# Substitutions in a minibinder against olive Topless-related 4-like

The target is Topless-related 4-like from Olea europaea subsp. europaea.

Target sequence: MRLIMSTVRFMCQKKTEEDVPQENLRGTYCNVGKEDLFLVLQFLEDANLTETARILEEESGIFFNMSYFENIVTNGDWDKVERYLLAFTGINDNTNSTKIFYEIRRRKCLEALDM

Starting binder: MSEEEKRNKKMEKKQKKILKKLKKEYEKVSASVEELSSSSSSSSEIAALSRMISIMLILILVMIFQGEQLGMDKEFIEKLKKLYKKVEKLRKKL

Backbone model:
């Protein structure tokens, strides 16, 4: 119930607002709502299945984990950084995304040269 | 206090914490860059600062991206953009 309290509040407010756009037609998102995926994500986190939780975030493209992203950027795992970010935005989707991927690629090149 | 007011207060508190942490990191890096400018420096010290600056740029840009997607407070996003420009200037000094 307490894990659901904010989710339930969000759902009630959504009912008085416009419909949430459907995800594409290819995945579980056609048959499963955002709040159901969030509950699954919360379950995985509570069960300490953190790697599975990250995969769910990547496959859904909905729930960006800023703490996880900060961790992999700080560790310099640039392939993971790029892969994770691509789940949420394309390289050329907007000027901001282009800048982010430029900075990631720049660091990857610089650190490869330092090897 | 309404549920909406509770959520807004929690979000504002998180935004303030994020900005405080980022400003603290900026001040550390800025001080280190100034120290390098006033003395001879090794390539390893320059490389470490360059890496930290790049990490800050990436994180700030992603925070701006996420903030715009989530419709976060315009003032918060503008503070992030100002900080991004300050960090970018530090890279040019290096």
């Amino acid at each position: 119930m307490r894990l659901i309290m904010s989710t339930v509040r969000f759902m009630c407010q959504k009912k008085t607002e416009e419909d949430v756009p459907q995800e594409n037609l290819r995945g579980t998102y056609c048959n499963v709502g955002k709040e159901d995926l969030f509950l699954v994500l919360q379950f995985l986190e509570d069960a300490n299945l953190t790697e599975t939780a990250r995969i769910l975030e990547e496959e859904s493209g909905i729930f960006f984990n800023m703490s996880y992203f900060e961790n992999i950027v700080t560790n310099g795992d640039w392939d993971k950084v790029e892969r994770y970010l691509l789940a949420f935005t394309g390289i050329n989707d907007n000027t901001n995304s282009t800048k982010i991927f430029y900075e990631i690629r720049r660091r990857k090149c610089l650190e490869a040269l330092d090897m | 206090m309404s549920e909406e007011e509770k959520r807004n207060k929690k979000m504002e508190k998180k935004q303030k914490k994020i900005l405080k942490k980022l400003k603290k990191e900026y001040e550390k890096v800025s001080a280190s860059v100034e120290e390098l400018s006033s003395s001879s420096s090794s390539s390893s010290e320059i490389a470490a600062l360059s890496r930290m600056i790049s990490i800050m740029l990436i994180l700030i840009l992603v925070m701006i991206f996420q903030g715009e997607q989530l419709g976060m407070d315009k003032e918060f996003i503008e503070k992030l953009k100002k900080l991004y420009k300050k960090v970018e200037k530090l890279r040019k000094k290096l």

All structures and outcomes here are computed, so every statement about binding rests on a predicted interface rather than a measurement.

## Step 1: E3->Y, R7->W, S54->Y, V62->M

In binder helix 1, E3 and R7 have no steady contacts. In helix 2, S54 touches target R107, and V62 sits among target F64, M66, F69 and I100. Relative to the starting design, the step is predicted to be deleterious. Both new helix 1 aromatics reach target F38, Y54 hydrogen-bonds to target R106, and M62 adds target L85. However, the pose shifts and binder L57, F65 and Q66 lose contacts, possibly because the added bulk displaces helix 2.

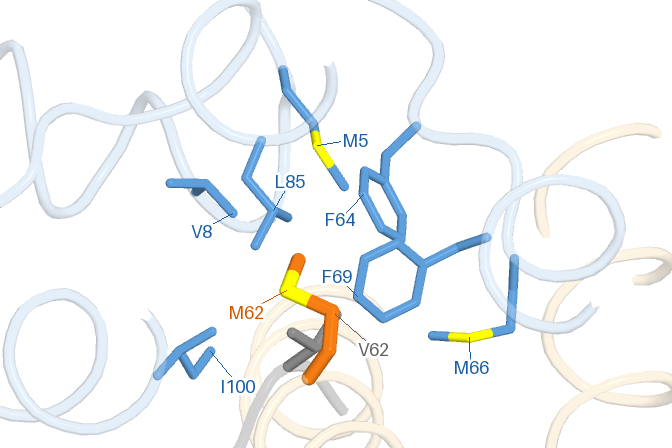
V62->M near target F64, M66, F69 and L85, with the old side chain gray, the new one orange and target residues blue. The close-ups each come from a single predicted structure, whose polar contacts are dashed; the discussion ignores those that don't recur across predictions.

## Step 2: E3->D, L59->H, L61->Y, V62->M

Binder E3 is free. On helix 2, L59 lies against target F69, E70 and V73, L61 against target K99 and I100, and V62 beside target F64. The combination is predicted to be strongly deleterious. H59 loses target F69, Y61 turns toward target T89, and M62 gives up target I100. These helix 2 sites may fit compact side chains better.

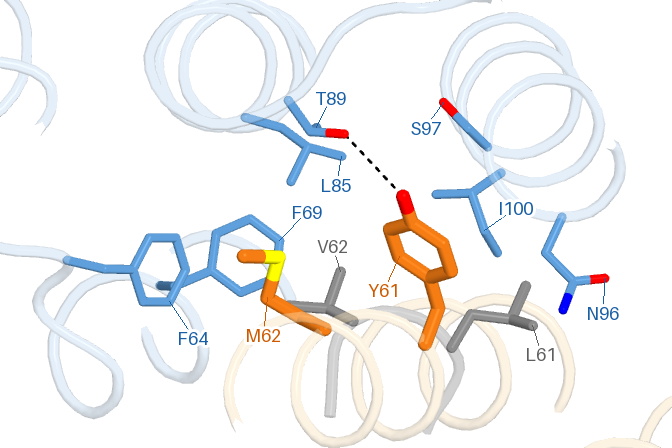
L61->Y and V62->M near target F64, T89 and I100.

## Step 3: R51->V, S54->L, L59->V, F65->Q

All four binder positions lie on helix 2. R51 forms a salt bridge with target E111 and hydrogen-bonds to the target T74 backbone. S54, L59 and F65 touch target R107, F69 and T89, respectively. A strongly deleterious effect is predicted. The variant cannot be placed reliably, so the cause is unclear, although valine cannot make either polar interaction of R51.

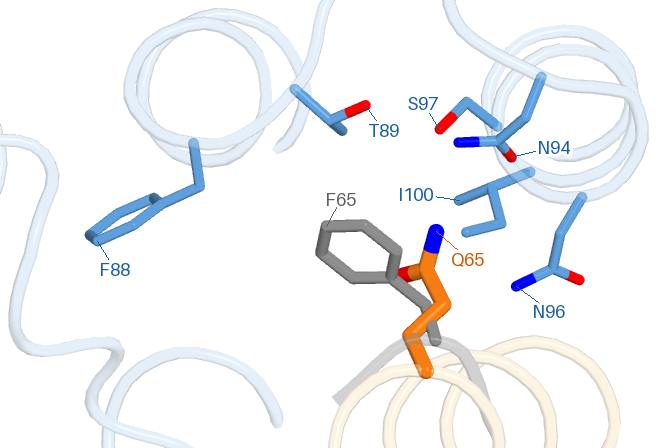
F65->Q, overlaid on the earlier pose, near target T89, N96 and I100.

## Step 4: S50->R, I58->V, F65->L, R91->N

Binder S50 hydrogen-bonds to target R107, I58 sits among target F69, V73, W78, E103 and I104, and F65 touches target T89. From helix 3, R91 pairs with target E103. This set is predicted to be neutral. V58 loses target W78 and I104, L65 moves to target I100, R50 only grazes the target, and N91 disengages. New helix 1 contacts in the shifted pose may compensate.

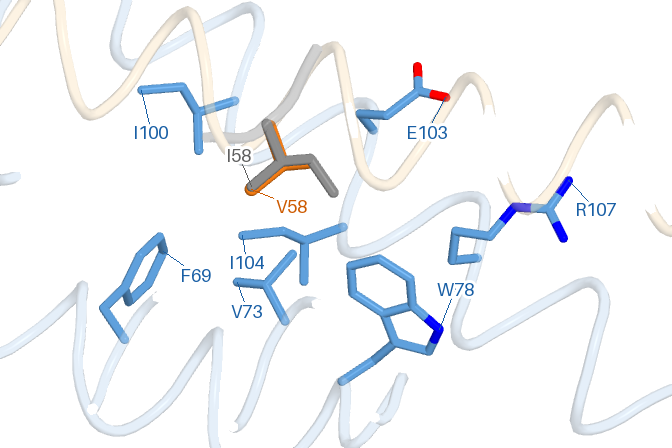
I58->V near target F69, V73, W78 and I104.

## Step 5: E4->D, R7->M, V62->T, Q66->F

Binder E4 and R7 have no steady partners, V62 occupies its hydrophobic site, and Q66, further along helix 2, touches only target F64. The step is predicted to be beneficial, and all four substitutions enter the running best. F66 contacts target F10, C12, F64, L85 and F88, while T62 keeps target F64, M66 and F69. D4 and M7 remain free. Burial of the new ring is a plausible cause, though no variant isolates it.

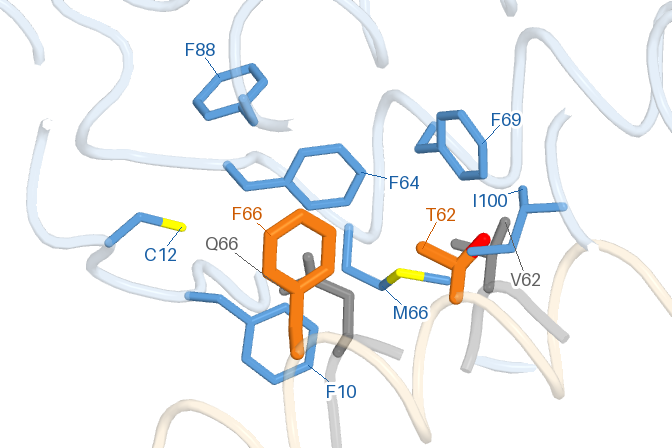
V62->T and Q66->F near target F10, F64, F69 and F88.

## Step 6: E25->W, S54->E, F66->L, R91->D

Binder E25, on helix 1, touches target M1. S54 rests on target R107, F66 fills its new site, and R91 pairs with target E103. Against the new running best, the prediction is strongly deleterious. E54 and D91 both form salt bridges with target R106, but E54 also approaches the like charge of target E103. L66 retains only target F64, and this lost packing may outweigh the ion pairs.

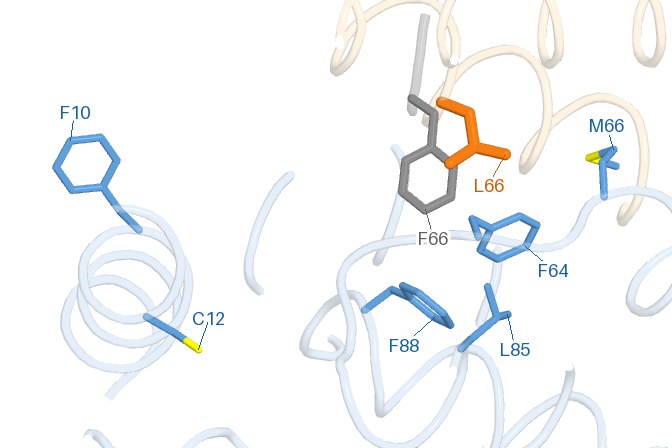
F66->L near target F64, L85 and F88.

## Step 7: R51->W, I58->M, T62->D, Y84->D

Binder R51 engages target T74, N75 and E111, while I58 and T62 flank target F69. Y84, on helix 3, grazes target K99. Together the substitutions are predicted to be strongly deleterious. No reliable pose emerges. Likely liabilities are the lost arginine and an aspartate at 62, whose charge would be costly to bury.

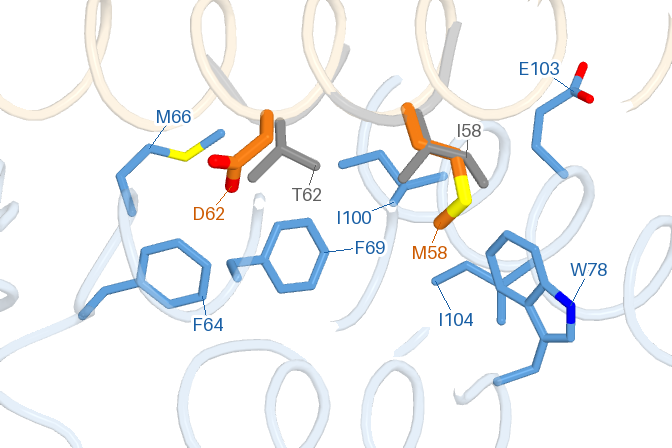
I58->M and T62->D, overlaid on the earlier pose, near target F64, F69 and W78.

## Step 8: L22->N, L61->F, F66->L, E68->P

Binder L22, on helix 1, touches target L3. On helix 2, L61 contacts target K99 and I100, F66 fills its hydrophobic site, and E68 hydrogen-bonds to target N96. The predicted effect is strongly deleterious. N22 and P68 lose contact, F61 trades target K99 for N96, and L66 again keeps only target F64. Proline may also disrupt the helix.

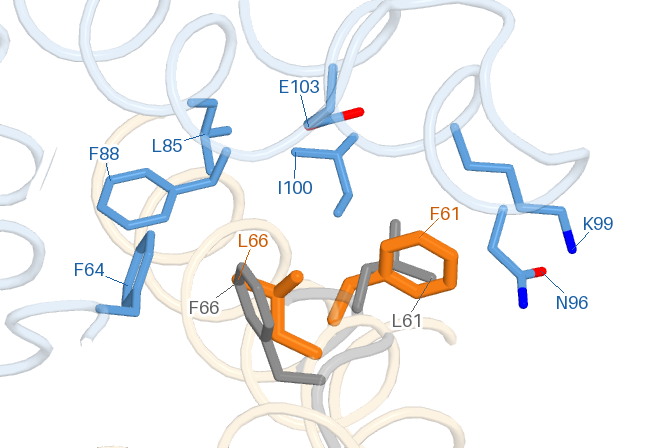
F66->L and L61->F near target F64, F88 and I100.

## Step 9: K14->Q, K17->P, K21->R, Q69->K

On binder helix 1, K14 grazes target S6, K17 is free, and K21 touches target L3 and M5. Q69, on helix 2, grazes target N94. These changes are predicted to be neutral. Q14 hydrogen-bonds to target N65 and the target M66 backbone, and R21 pairs with target E70. Lost contacts with the target's N-terminus, or strain from proline, may cancel these gains.

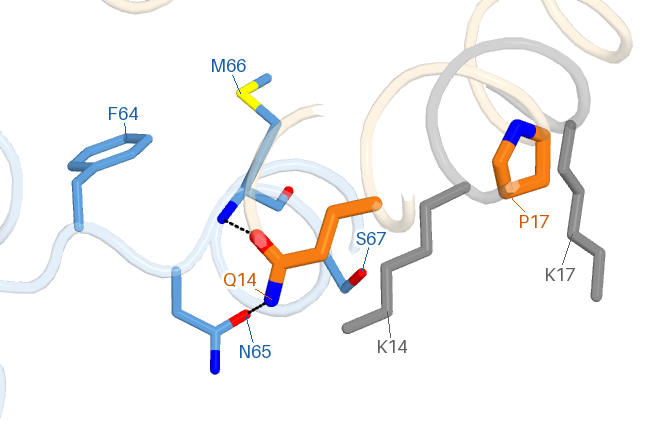
K14->Q and K17->P near target N65, M66 and S67, with the old binder overlaid on the new pose.

## Step 10: E3->V, K14->Q, F65->H, E75->K

Binder E3 and helix 3 residue E75 are free, and K14 grazes target S6. F65 lies against target T89, N94, N96, S97 and I100. The result is predicted to be beneficial, and the running best takes all four substitutions. H65 hydrogen-bonds to target T89 and N94, suggesting that a polar ring suits this largely polar patch. Q14 repeats its step 9 hydrogen bonds, and V3 contacts target K34, E35 and F38. In the shifted pose, binder D4 pairs with target K34, and binder K6 and M7 reach target F38. Credit cannot go to any single substitution.

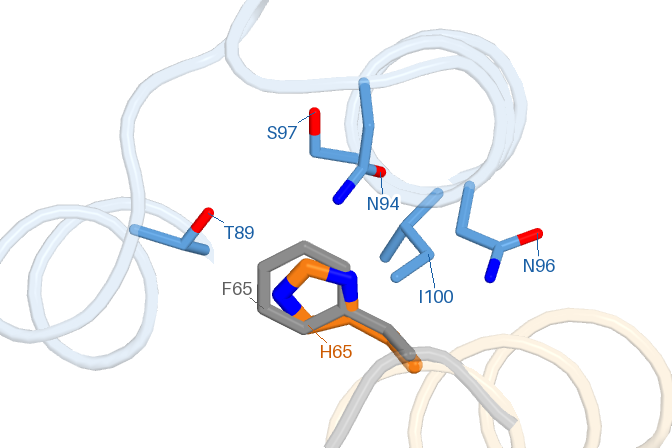
F65->H near target T89, N94 and N96.

## Step 11: V3->Y, M7->Y, I58->R, M63->S

Binder V3 and M7 share target F38. On helix 2, I58 sits by target W78, and M63 touches target M66. The step is predicted to be strongly deleterious. The binder adopts a different pose, with Y3 at target T7, Y7 at target E103, R58 at target C109 and S63 unengaged. The original site probably cannot accommodate a charge at 58.

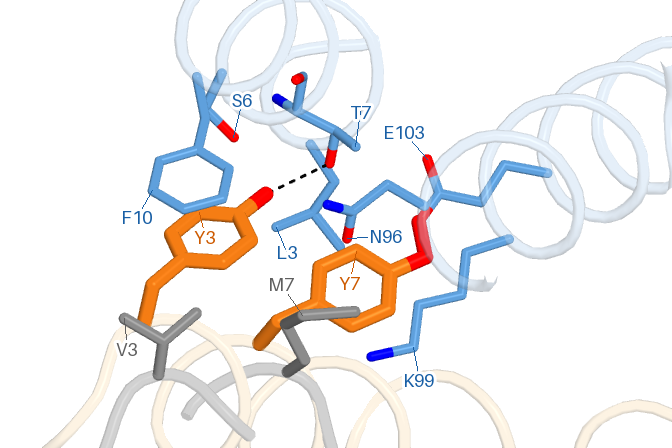
V3->Y and M7->Y near target T7, F10 and E103, with the old binder overlaid on the new pose.

## Step 12: V3->I, K21->R, I58->F, F66->T

Binder V3 touches target F38, K21 pairs with target E70, I58 contacts target F69 and W78, and F66 contacts target F64, L85 and F88. Here too the prediction is strongly deleterious. R21 keeps the salt bridge, but I3 loses target F38. F58 reaches target V81 and I100 while losing F69, and T66 keeps only target F64. Overfilling one site and underfilling the other may explain the result.

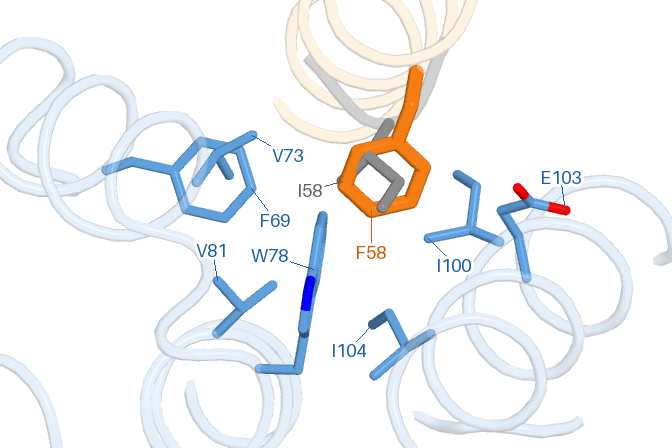
I58->F near target V73, W78, V81 and I104.

## Step 13: D4->Y, A47->Y, L59->V, F66->W

Binder D4 pairs with target K34. On helix 2, A47 is free, L59 touches target F69, E70 and V73, and F66 touches target F64, L85 and F88. The net effect is predicted to be neutral. Y4 loses the salt bridge, V59 loses target F69, and Y47 gains target D114. W66 retains target F64 and F88, apparently enough to replace phenylalanine.

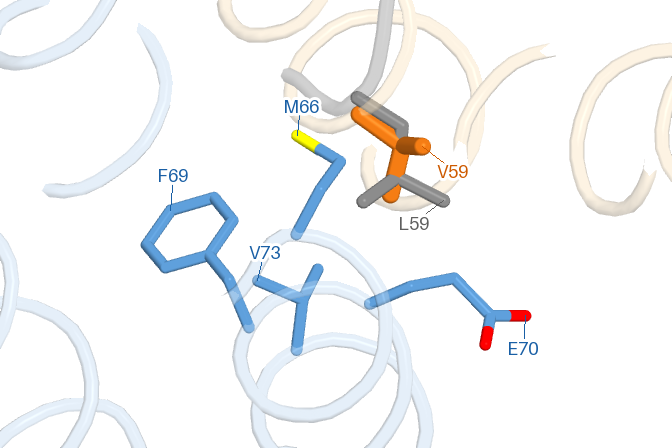
L59->V near target F69, E70 and V73.

## Step 14: A47->K, I58->M, L61->I, R91->E

Binder A47 is free, I58 and L61 pack around target I104 and I100, respectively, and R91 pairs with target E103. A neutral outcome is predicted. M58 and I61 preserve most of the packing, K47 pairs with target D114, and E91 switches to target R106. Methionine's tolerance here suggests that other substitutions drove the loss in step 7.

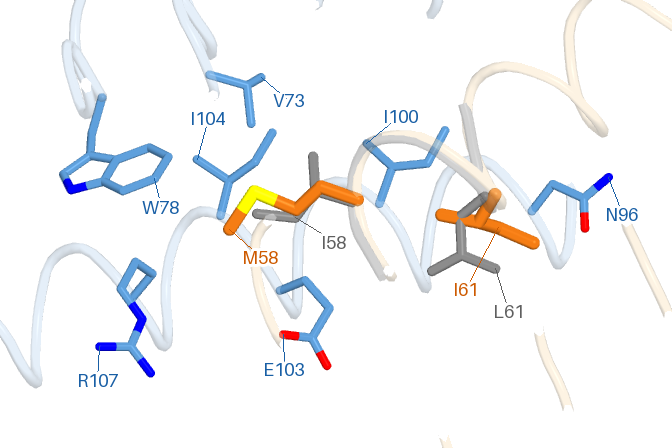
I58->M and L61->I near target W78, I100 and I104.

## Step 15: N8->A, K21->R, V29->L, S50->F

Binder N8 and V29, on helix 1, are free. K21 pairs with target E70, and S50 hydrogen-bonds to target R107. The set is predicted to be neutral. R21 moves to target L3 and M5, and F50 only brushes target R107, so both original polar contacts appear dispensable.

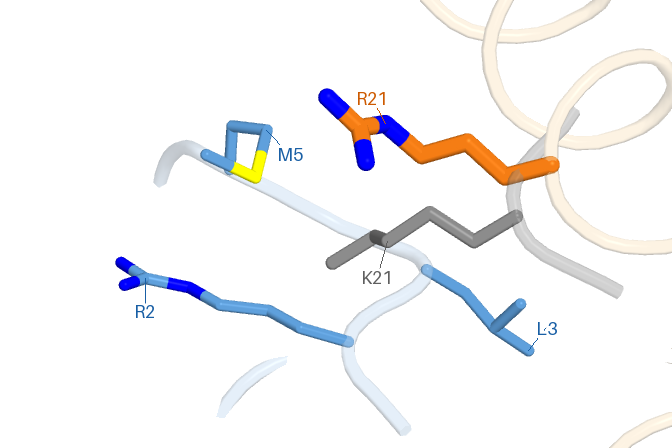
K21->R near target R2, L3 and M5, with the old binder overlaid on the new pose.

## Step 16: I18->R, I55->V, L59->I, T62->F

Binder I18, on helix 1, touches target M66 and E70. I55 and L59 share target V73, and T62 contacts target F64, M66 and F69. This combination is predicted to be strongly deleterious. R18 pairs with target E70, V55 keeps its partners, and F62 adds target L85 and I100. However, I59 retains only target V73, and helix 1 loses contacts. Crowding at 62 is a possible cause, consistent with both methionine variants.

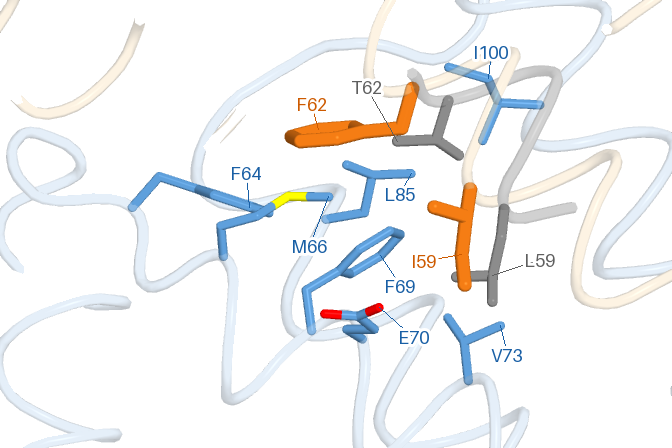
T62->F and L59->I near target F64, F69 and V73.

## Step 17: I55->R, H65->T, F66->M, R91->K

Binder I55 touches target V73 and T74, H65 hydrogen-bonds to target T89 and N94, F66 sits by target F88, and R91 pairs with target E103. The prediction is neutral. R55 takes over target E111 from binder R51, T65 hydrogen-bonds to target N96, and K91 disengages. M66 keeps target F64, L85 and F88, suggesting that reach matters more than aromaticity at this position.

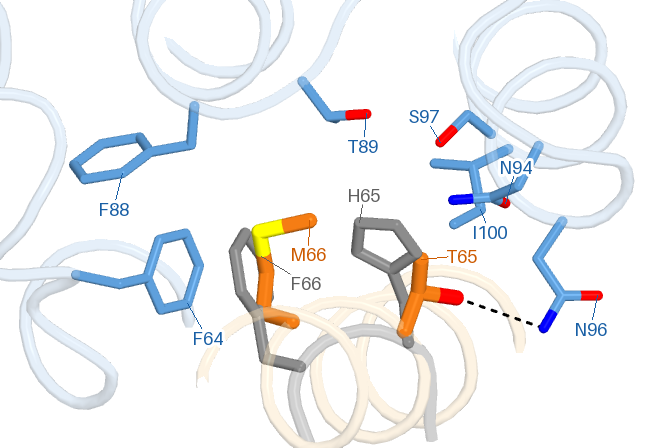
H65->T and F66->M near target F64, F88 and N96.

## Final design

The overall best is the step 10 design, which has a confident modelled interface and is predicted to improve on the start. It carries E3->V, E4->D, R7->M, K14->Q, V62->T, F65->H, Q66->F and E75->K.

Final binder: MSVDEKMNKKMEKQQKKILKKLKKEYEKVSASVEELSSSSSSSSEIAALSRMISIMLILILTMIHFGEQLGMDKKFIEKLKKLYKKVEKLRKKL

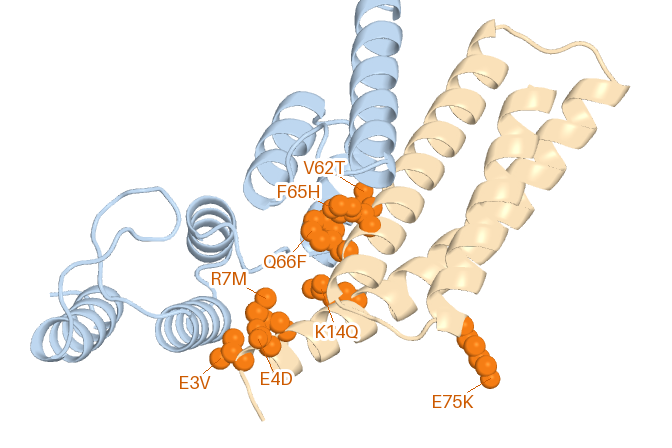
The final complex, with the target pale blue, the binder pale orange and side chains that differ from the start as orange spheres.

## What the predictions favor

Because substitutions come in groups, each preference is an inference. Binder helix 2 carries the core of the interface. The predictions favor an uncharged, nonaromatic side chain such as isoleucine at 58, leucine or valine at 59, leucine or isoleucine at 61, and a small uncharged residue at 62. Position 66 needs enough reach to contact target F88, which phenylalanine, tryptophan and methionine provide.

Around this core, the predictions favor histidine or threonine at binder position 65, serine at 54, and arginine at 51 near target E111. Helix 1 adds V3 and M7 against target F38, and Q14 beside target N65. Binder positions 47, 50 and 91 are comparatively tolerant.

Changes to avoid are those seen only in steps predicted to be deleterious: replacing binder R51 or S54, a charge at 58 or 62, aromatics at 58, 61 or 62, methionine at 62, and leucine or threonine at 66.